Researcher: The target is a DUF3805 domain-containing protein from Aquisphaera giovannonii, and the binder is a nanobody.

Target sequence: MATLFGGTHWRVRLPAGWRGEHDDTCATVAADSGVGALQFSSARKEGRPVTDDDLRDFAAEHVEAGARLAEVSLGDFTGYHLHFGTEDASWRNWYLRRGSVALFVAYNCEPSQRGVEVREIRTILASLASDEPAA

Starting nanobody: QVQLQESGGGLVQAGGSLRLSCAASGSEFSNALVTWYRQAPGKQREWVATMLRSPSLMYASSVEGRFTLSRDNAKNTVYLQMNSLKPEDTAVYYCNLGGRNSSYWGQGTQVTVSS

Co-folded model of the target and the binder:
Amino acid sequence: MATLFGGTHWRVRLPAGWRGEHDDTCATVAADSGVGALQFSSARKEGRPVTDDDLRDFAAEHVEAGARLAEVSLGDFTGYHLHFGTEDASWRNWYLRRGSVALFVAYNCEPSQRGVEVREIRTILASLASDEPAA
Amino acid sequence: QVQLQESGGGLVQAGGSLRLSCAASGSEFSNALVTWYRQAPGKQREWVATMLRSPSLMYASSVEGRFTLSRDNAKNTVYLQMNSLKPEDTAVYYCNLGGRNSSYWGQGTQVTVSS
């Protein structure tokens, strides 16, 4: 029923009707229904654990523009979440860490469809797992 | 006001190397977060590498081991050394200078990797 999908430092469980694709640059997850897409990019910090300040720095552009940054724990990862809109899209971003690994997740959809997949996305992200040691 | 000038892009064969530069003028960027992003046609902008405010470097898994950041503080310049280039690295590369109250973007420099 649920399919395991992931990248170098992370994995998730995809419910039925959701599919993942890799290219060399990122991983993309979307439902067959085609509402929006999740994109995952992982990174490793040299020599030291990723900190909350590191994550806040990545999010700063959007916070300075008015987005509210909320703390979140999703499976093996912890960090921050925000959402914002543009004329062309509704965006949700996650800035997550586990040990020396950072995981950046972005979801976008048509503005008129914001909220349609929110529960499914949260379920997928709650399944996040990593073999990376905690800091 | 901070102005950013990216340079060093071009056409290179797979396996080759390029060095991108992100030079800041008008203001020093010693307290800034310096990030490289890239965007291939038809794809969303992808984070590539960041020079953190602490003396730490962070790399996307897709470029780890192949790309290296460095800084020349006297020139207010950050470099992205790109080795072992692949066709999948083809993109416009953007430099971003992040501050507490502002974020600045360069114009982008095209990197094209042919097979």

What is the site like?

Modeller: It spans a strand carrying target S42 to K45, the adjoining loop with E46 and V50, and an acidic helical stretch around D57 and the hydrophobic F58. Numbering is sequential along each chain, with no antibody scheme. The structures and binding effects are computed rather than measured, and could be mistaken.

Researcher: In the binder's CDR2 loop, P55 has no lasting target contact, while M58 rests against target A43, K45, V50, F58 and A102. Do P55L and M58F together improve affinity?

Modeller: Yes, predicted affinity improves, and this variant becomes the running best. Binder F58 keeps most of those neighbours, trading target A43 for D54, while binder W47 and L52 shift their contacts. Binder L55 stays unengaged. The ring may fill this largely hydrophobic patch better, though neither change is tested alone.

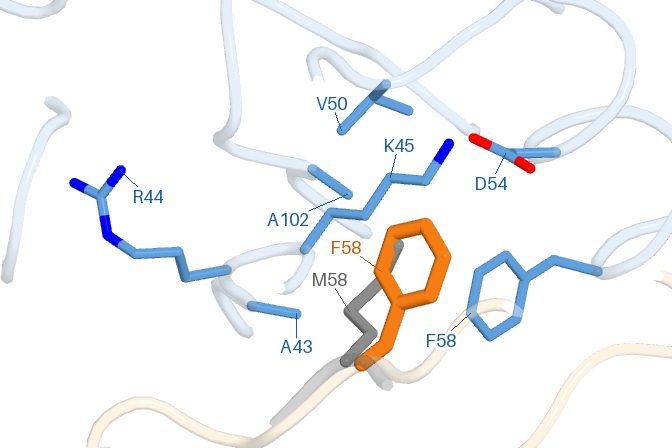
M58F is shown near target K45, V50, F58 and A102, with the old side chain gray, the new one orange and target residues blue. Each close-up shows one of several predicted models, with close polar atoms joined by dashes; the description keeps to bonds found in a majority of the models.

Researcher: Would F58E, replacing that ring against target V50, F58 and A102, be a step backward?

Modeller: Yes, predicted binding worsens sharply, and no reliable bound arrangement emerges. Burying a charge among nonpolar side chains is probably too costly.

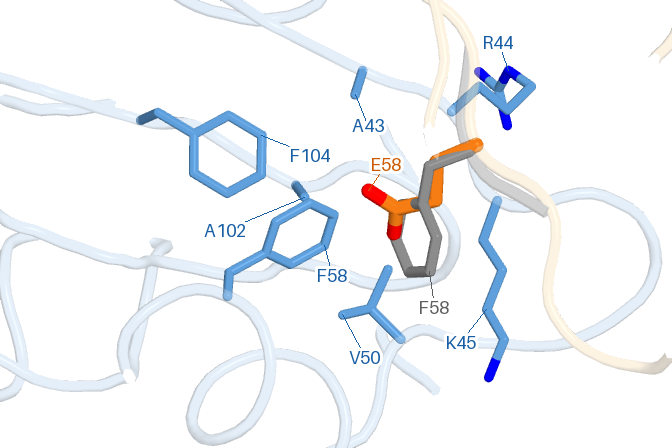
F58E is laid onto the earlier design's pose, beside target V50, F58, A102 and F104.

Researcher: Binder L57 lies against target E46, and their backbones share a hydrogen bond. Does L57I, with F58K in the hydrophobic patch, reduce the hold?

Modeller: Yes, the modelled hold is greatly reduced, with no dependable placement. The patch seems to dislike positive charge too, although the isoleucine may contribute.

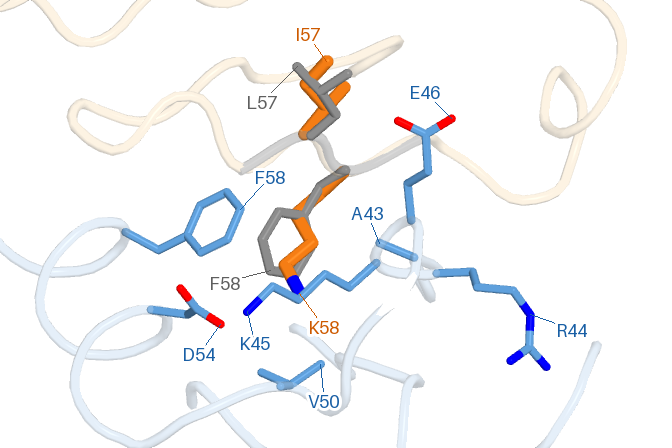
F58K and L57I are overlaid on the earlier pose, near target E46, V50 and F58.

Researcher: Binder S54 only grazes target D54 and D57. Does S54K improve affinity when F58D also replaces the packed ring?

Modeller: No, predicted affinity drops steeply, leaving the complex uncertain. A charge at binder position 58 is again the likely cause, and it obscures whatever S54K does.

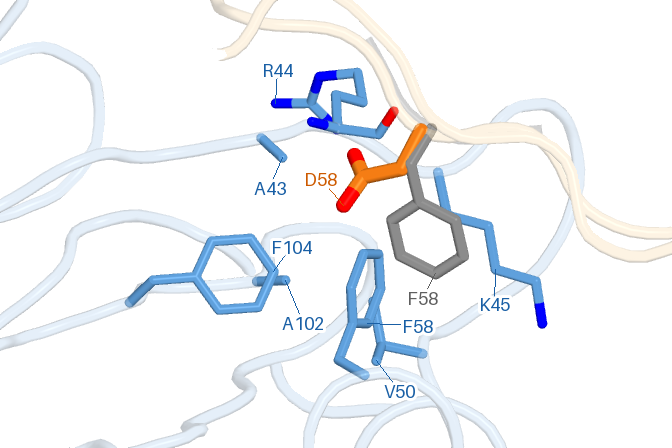
F58D is placed on the earlier pose, among target A43, V50, F58 and A102.

Researcher: Binder R53 makes a salt bridge and a backbone hydrogen bond with target D57, and binder L57 leans on target E46. Would R53N with L57N be a setback?

Modeller: Yes, computed binding is far worse, with no trustworthy pose. Short, neutral asparagines would give up the salt bridge and perhaps some packing, but their effects can't be separated.

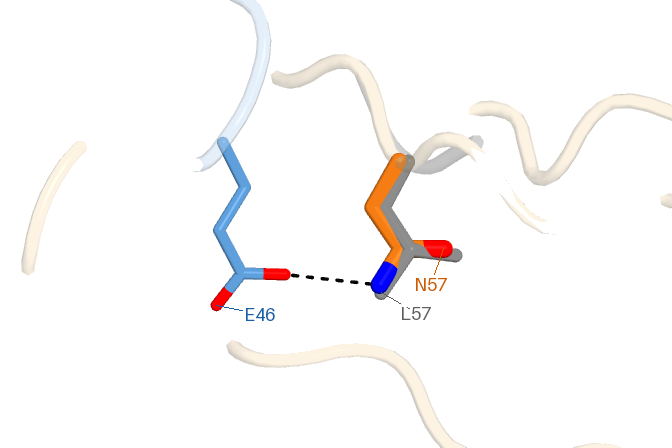
L57N is shown beside target E46.

Researcher: Binder L52 nestles against target D54, D57 and F58. Does L52Q loosen the hold?

Modeller: Yes, the predicted hold is much weaker, and the binder finds no convincing position. Leucine probably covers the target's aromatic ring in a way a polar amide cannot.

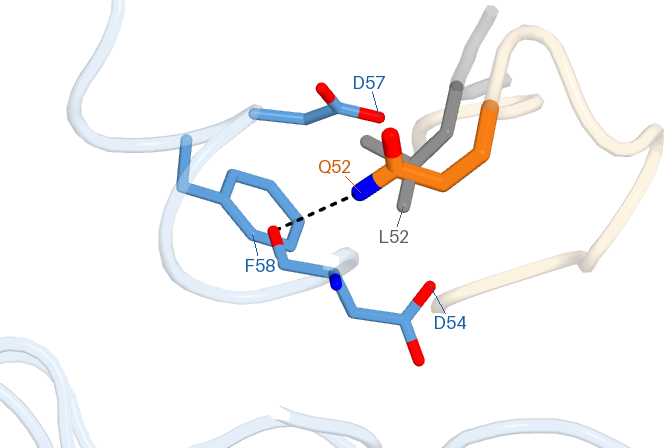
L52Q appears with target D54, D57 and F58.

Researcher: Does R53Y, replacing the arginine paired with target D57, improve affinity?

Modeller: No, predicted affinity drops. Tyrosine still lies against target D57, but the salt bridge and backbone hydrogen bond are gone, suggesting that packing alone is a poor substitute.

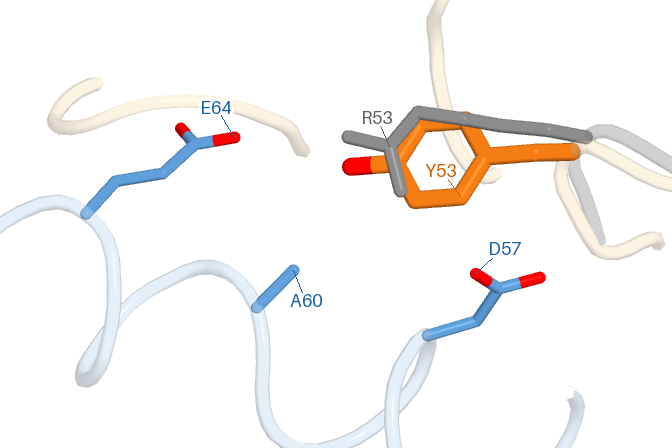
R53Y is drawn with target D57, A60 and E64.

Researcher: Would L57K, at the leucine that meets target E46 through packing and a backbone bond, be a step backward?

Modeller: No, it is a predicted step forward, and it joins the running best. Lysine keeps both interactions and adds a salt bridge to target E46. Its long carbon chain can apparently stand in for leucine while its tip pairs with the acid.

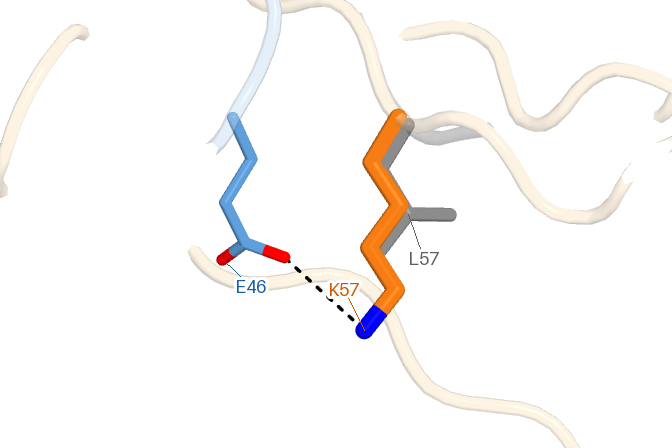
L57K is shown next to target E46.

Researcher: Binder T50 and L52 both touch target F58. Binder Y59 pairs backbones with target R44 and rests on target E46, while R100, in the binder's CDR3, brushes target E64. Do T50P, L52V, Y59V and R100M reduce the hold?

Modeller: Yes, the computed hold is greatly reduced, with no credible complex. Proline may distort the backbone and the smaller valines may lose packing, but no single change can be blamed.

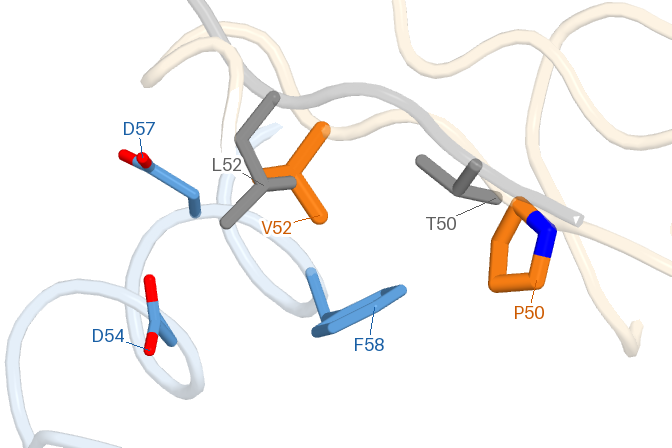
L52V and T50P are shown with target D54, D57 and F58.

Researcher: Binder S56 lightly touches target K45 and D54. Does S56H improve affinity, combined with Y59D at the tyrosine against target E46?

Modeller: No, expected affinity falls a long way, and the placement is unreliable. Aspartate could repel target E46, and histidine could crowd its neighbours.

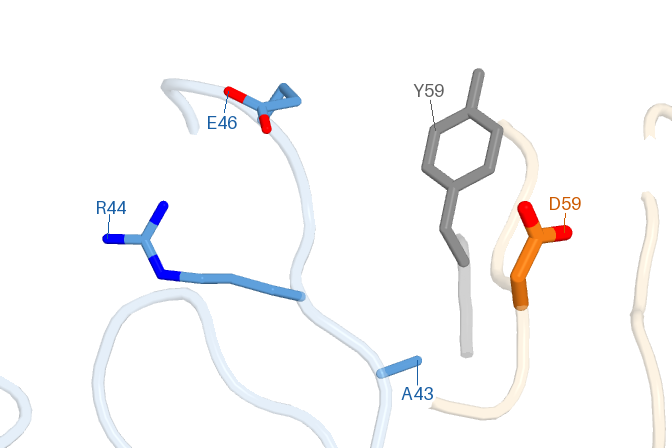
Y59D appears beside target A43, R44 and E46.

Researcher: Would S56K alone, at that light contact with target K45 and D54, be a step backward?

Modeller: Yes, predicted binding worsens greatly, with no clear pose. Although target D54 offers an opposite charge, lysine may be too long for the space or be repelled by target K45.

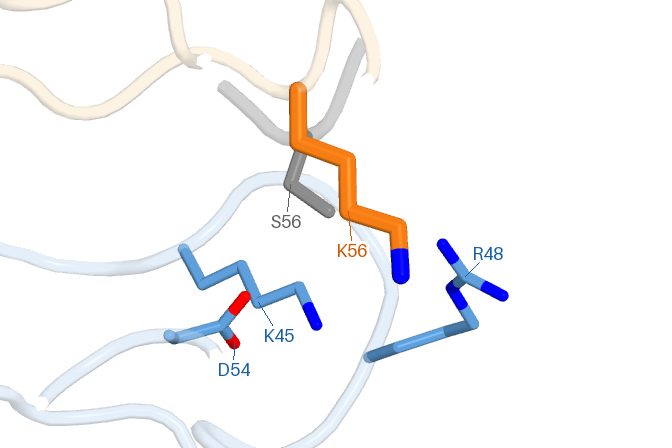
S56K is drawn with target K45, R48 and D54.

Researcher: Does S56N, at the same serine, reduce the hold?

Modeller: Yes, the modelled hold is reduced. Asparagine sits against target K45 and hydrogen-bonds to target D54, so the contacts don't explain the loss. The position may simply need a small residue.

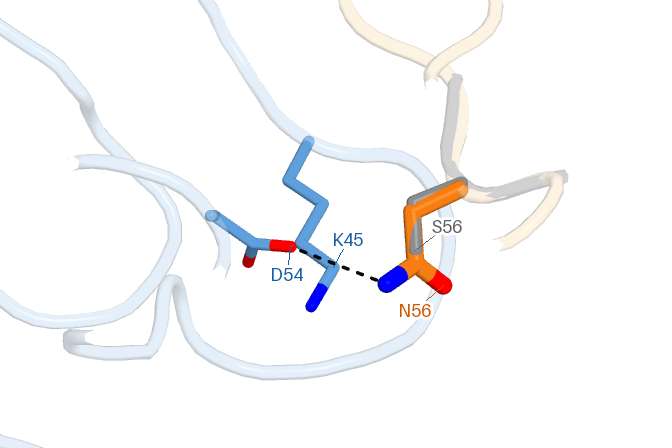
S56N is shown with target K45 and D54.

Researcher: Binder G98, in CDR3, makes no consistent target contact. Does G98Y improve affinity?

Modeller: Yes, predicted affinity improves, and the change is carried forward. Tyrosine lies against target E61 and E64 and hydrogen-bonds to the latter. It likely extends the interface along the helix, where glycine has no side chain to offer.

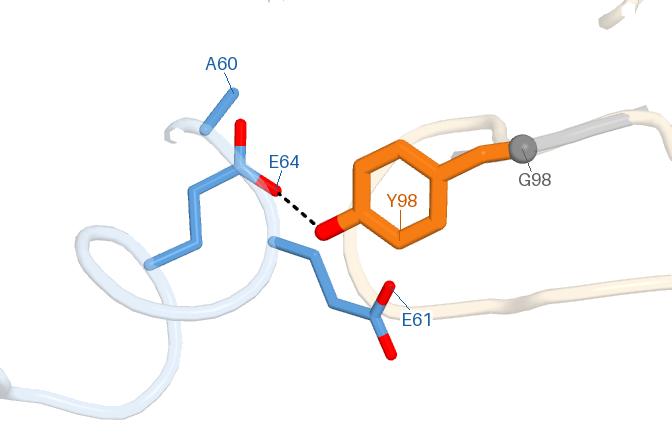
G98Y appears near target A60, E61 and E64.

Researcher: Binder L55 and S103 have no stable contacts, binder R100 skims target E64, and binder N101 has a backbone hydrogen bond to that glutamate. Would L55G, R100G, N101G and S103N set the binder back?

Modeller: No, they are a computed step forward, and all four enter the running best. Binder G55 and G100 are unengaged, and G101 only grazes target E64. However, binder N103 hydrogen-bonds to target E61, and binder R53 gains a salt bridge with target E64. These gains may outweigh the lost bond, though the credit belongs to the set.

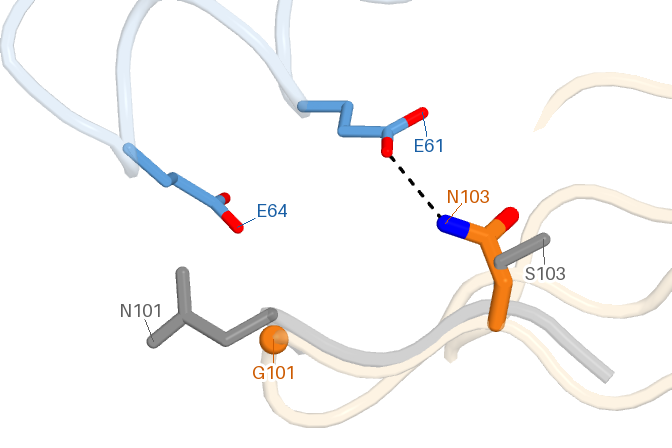
N101G and S103N are shown with target E61 and E64.

Researcher: Binder T50 touches target F58, and binder K57 pairs with target E46. Binder Y98 now covers target A60, E61 and E64, with binder G101 just reaching the last. Do T50N, K57Y, Y98I and G101K weaken the hold?

Modeller: Yes, the predicted hold is far weaker, with no dependable arrangement. Losing binder K57 and Y98, each favorable on its own, is a plausible cause, though the other changes may matter.

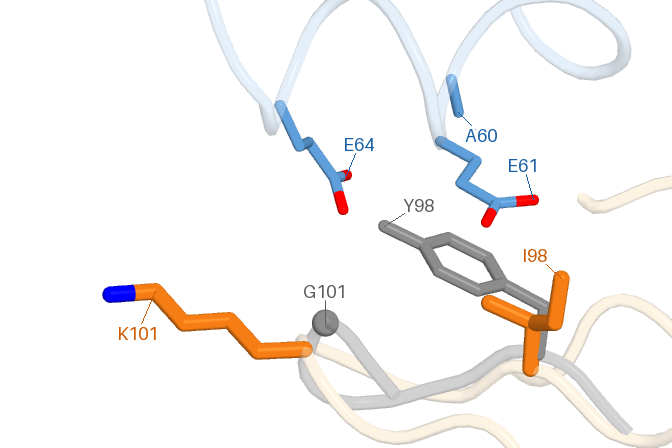
Y98I and G101K are laid onto the earlier pose, near target A60, E61 and E64.

Researcher: Binder R53 bridges target D57 and E64, and binder S56 sits by target K45 and D54. The binder's Y59 and Y98 rest on target E46 and the helix, respectively. Do R53I, S56Y, Y59H and Y98F improve affinity?

Modeller: No, computed affinity drops sharply, and no pose is convincing. Removing the arginine and enlarging the serine both echo earlier losses, so this says little about the hydroxyl of binder Y98.

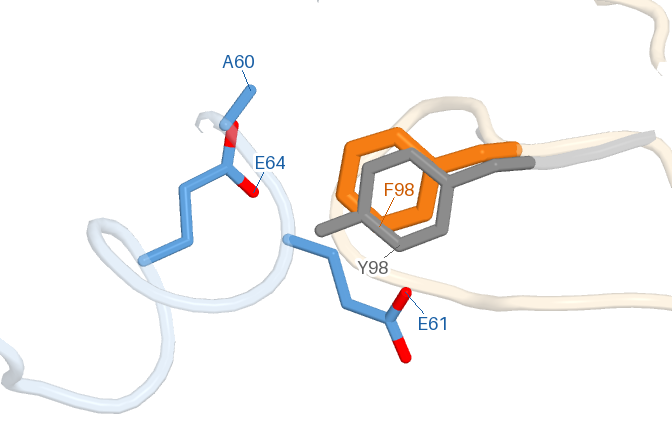
Y98F is drawn beside target A60, E61 and E64.

Researcher: In the binder's CDR1, F29 has no persistent target contact and L33 rests on target D57. Would F29L with L33I be a step backward?

Modeller: No, the pair is a predicted step forward and is kept. Binder I33 still touches target D57 and binder L29 stays unengaged, so the contacts leave the gain unexplained.

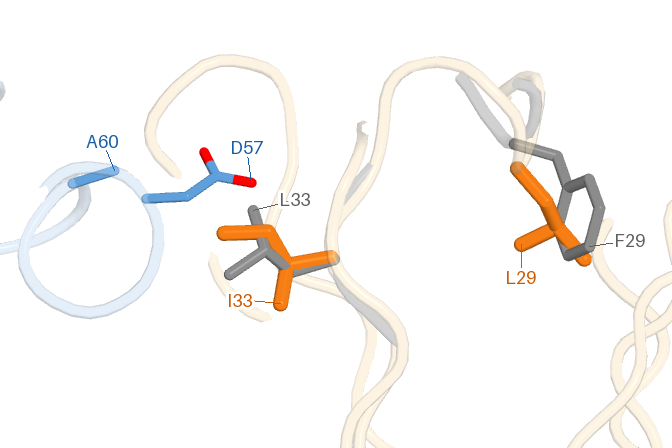
L33I and F29L are shown with target D57 and A60.

Researcher: Does G101Y, at the glycine grazing target E64, reduce the hold?

Modeller: No, the predicted hold is essentially unaffected, and the running best keeps glycine. Tyrosine makes fuller contact with target E64, apparently for no net benefit.

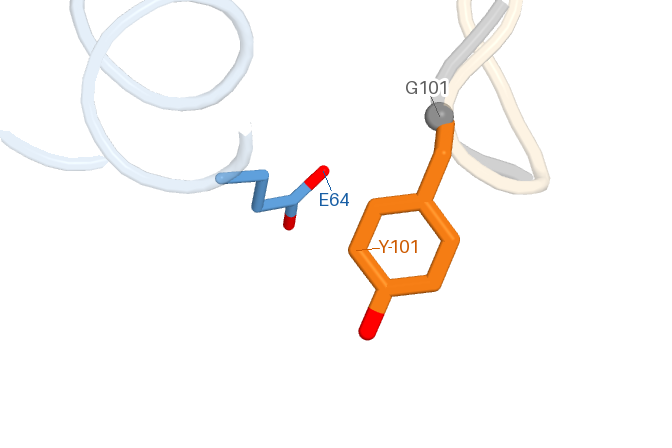
G101Y appears beside target E64.

Researcher: Which design is best overall?

Modeller: The one carrying F29L, L33I, P55G, L57K, M58F, G98Y, R100G, N101G and S103N. It is predicted to bind far better than the start, with a confidently modelled interface.

Final sequence: QVQLQESGGGLVQAGGSLRLSCAASGSELSNAIVTWYRQAPGKQREWVATMLRSGSKFYASSVEGRFTLSRDNAKNTVYLQMNSLKPEDTAVYYCNLYGGGSNYWGQGTQVTVSS

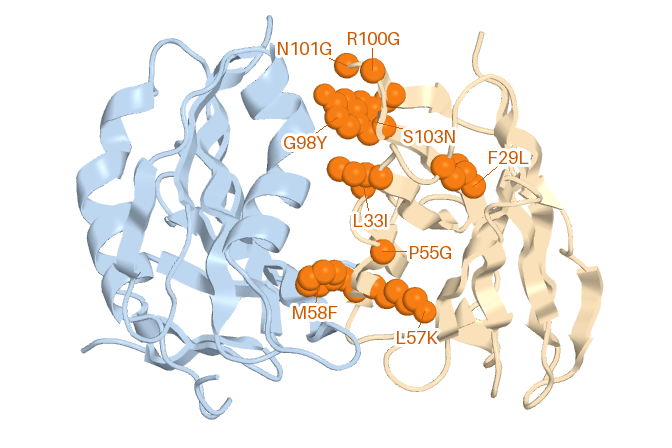
The whole final complex is shown with the target pale blue, the binder pale orange and side chains that differ from the start as orange spheres.

Researcher: What does this target want from a binder?

Modeller: The predictions favor a hydrophobic centre supplied by CDR2, with binder F58 against target V50, F58 and A102, and binder L52 also covering target F58. Alongside, binder K57 and Y59 pair backbones with target E46 and R44, respectively.

Around that centre, they favor partners for the target's acids: long, positive side chains at binder 53 for target D57 and E64 and at binder 57 for target E46, and a tyrosine at binder 98 against the helix. Binder I33 and N103 also make contact, but are supported only as parts of combined changes.

They argue against a charge at binder 58, a polar replacement at 52, losing the arginine at 53, or enlarging the serine at 56, which in the final model hydrogen-bonds to target D54. Even at this acid-rich site, added positive charge appears to help only where it has both room and a partner.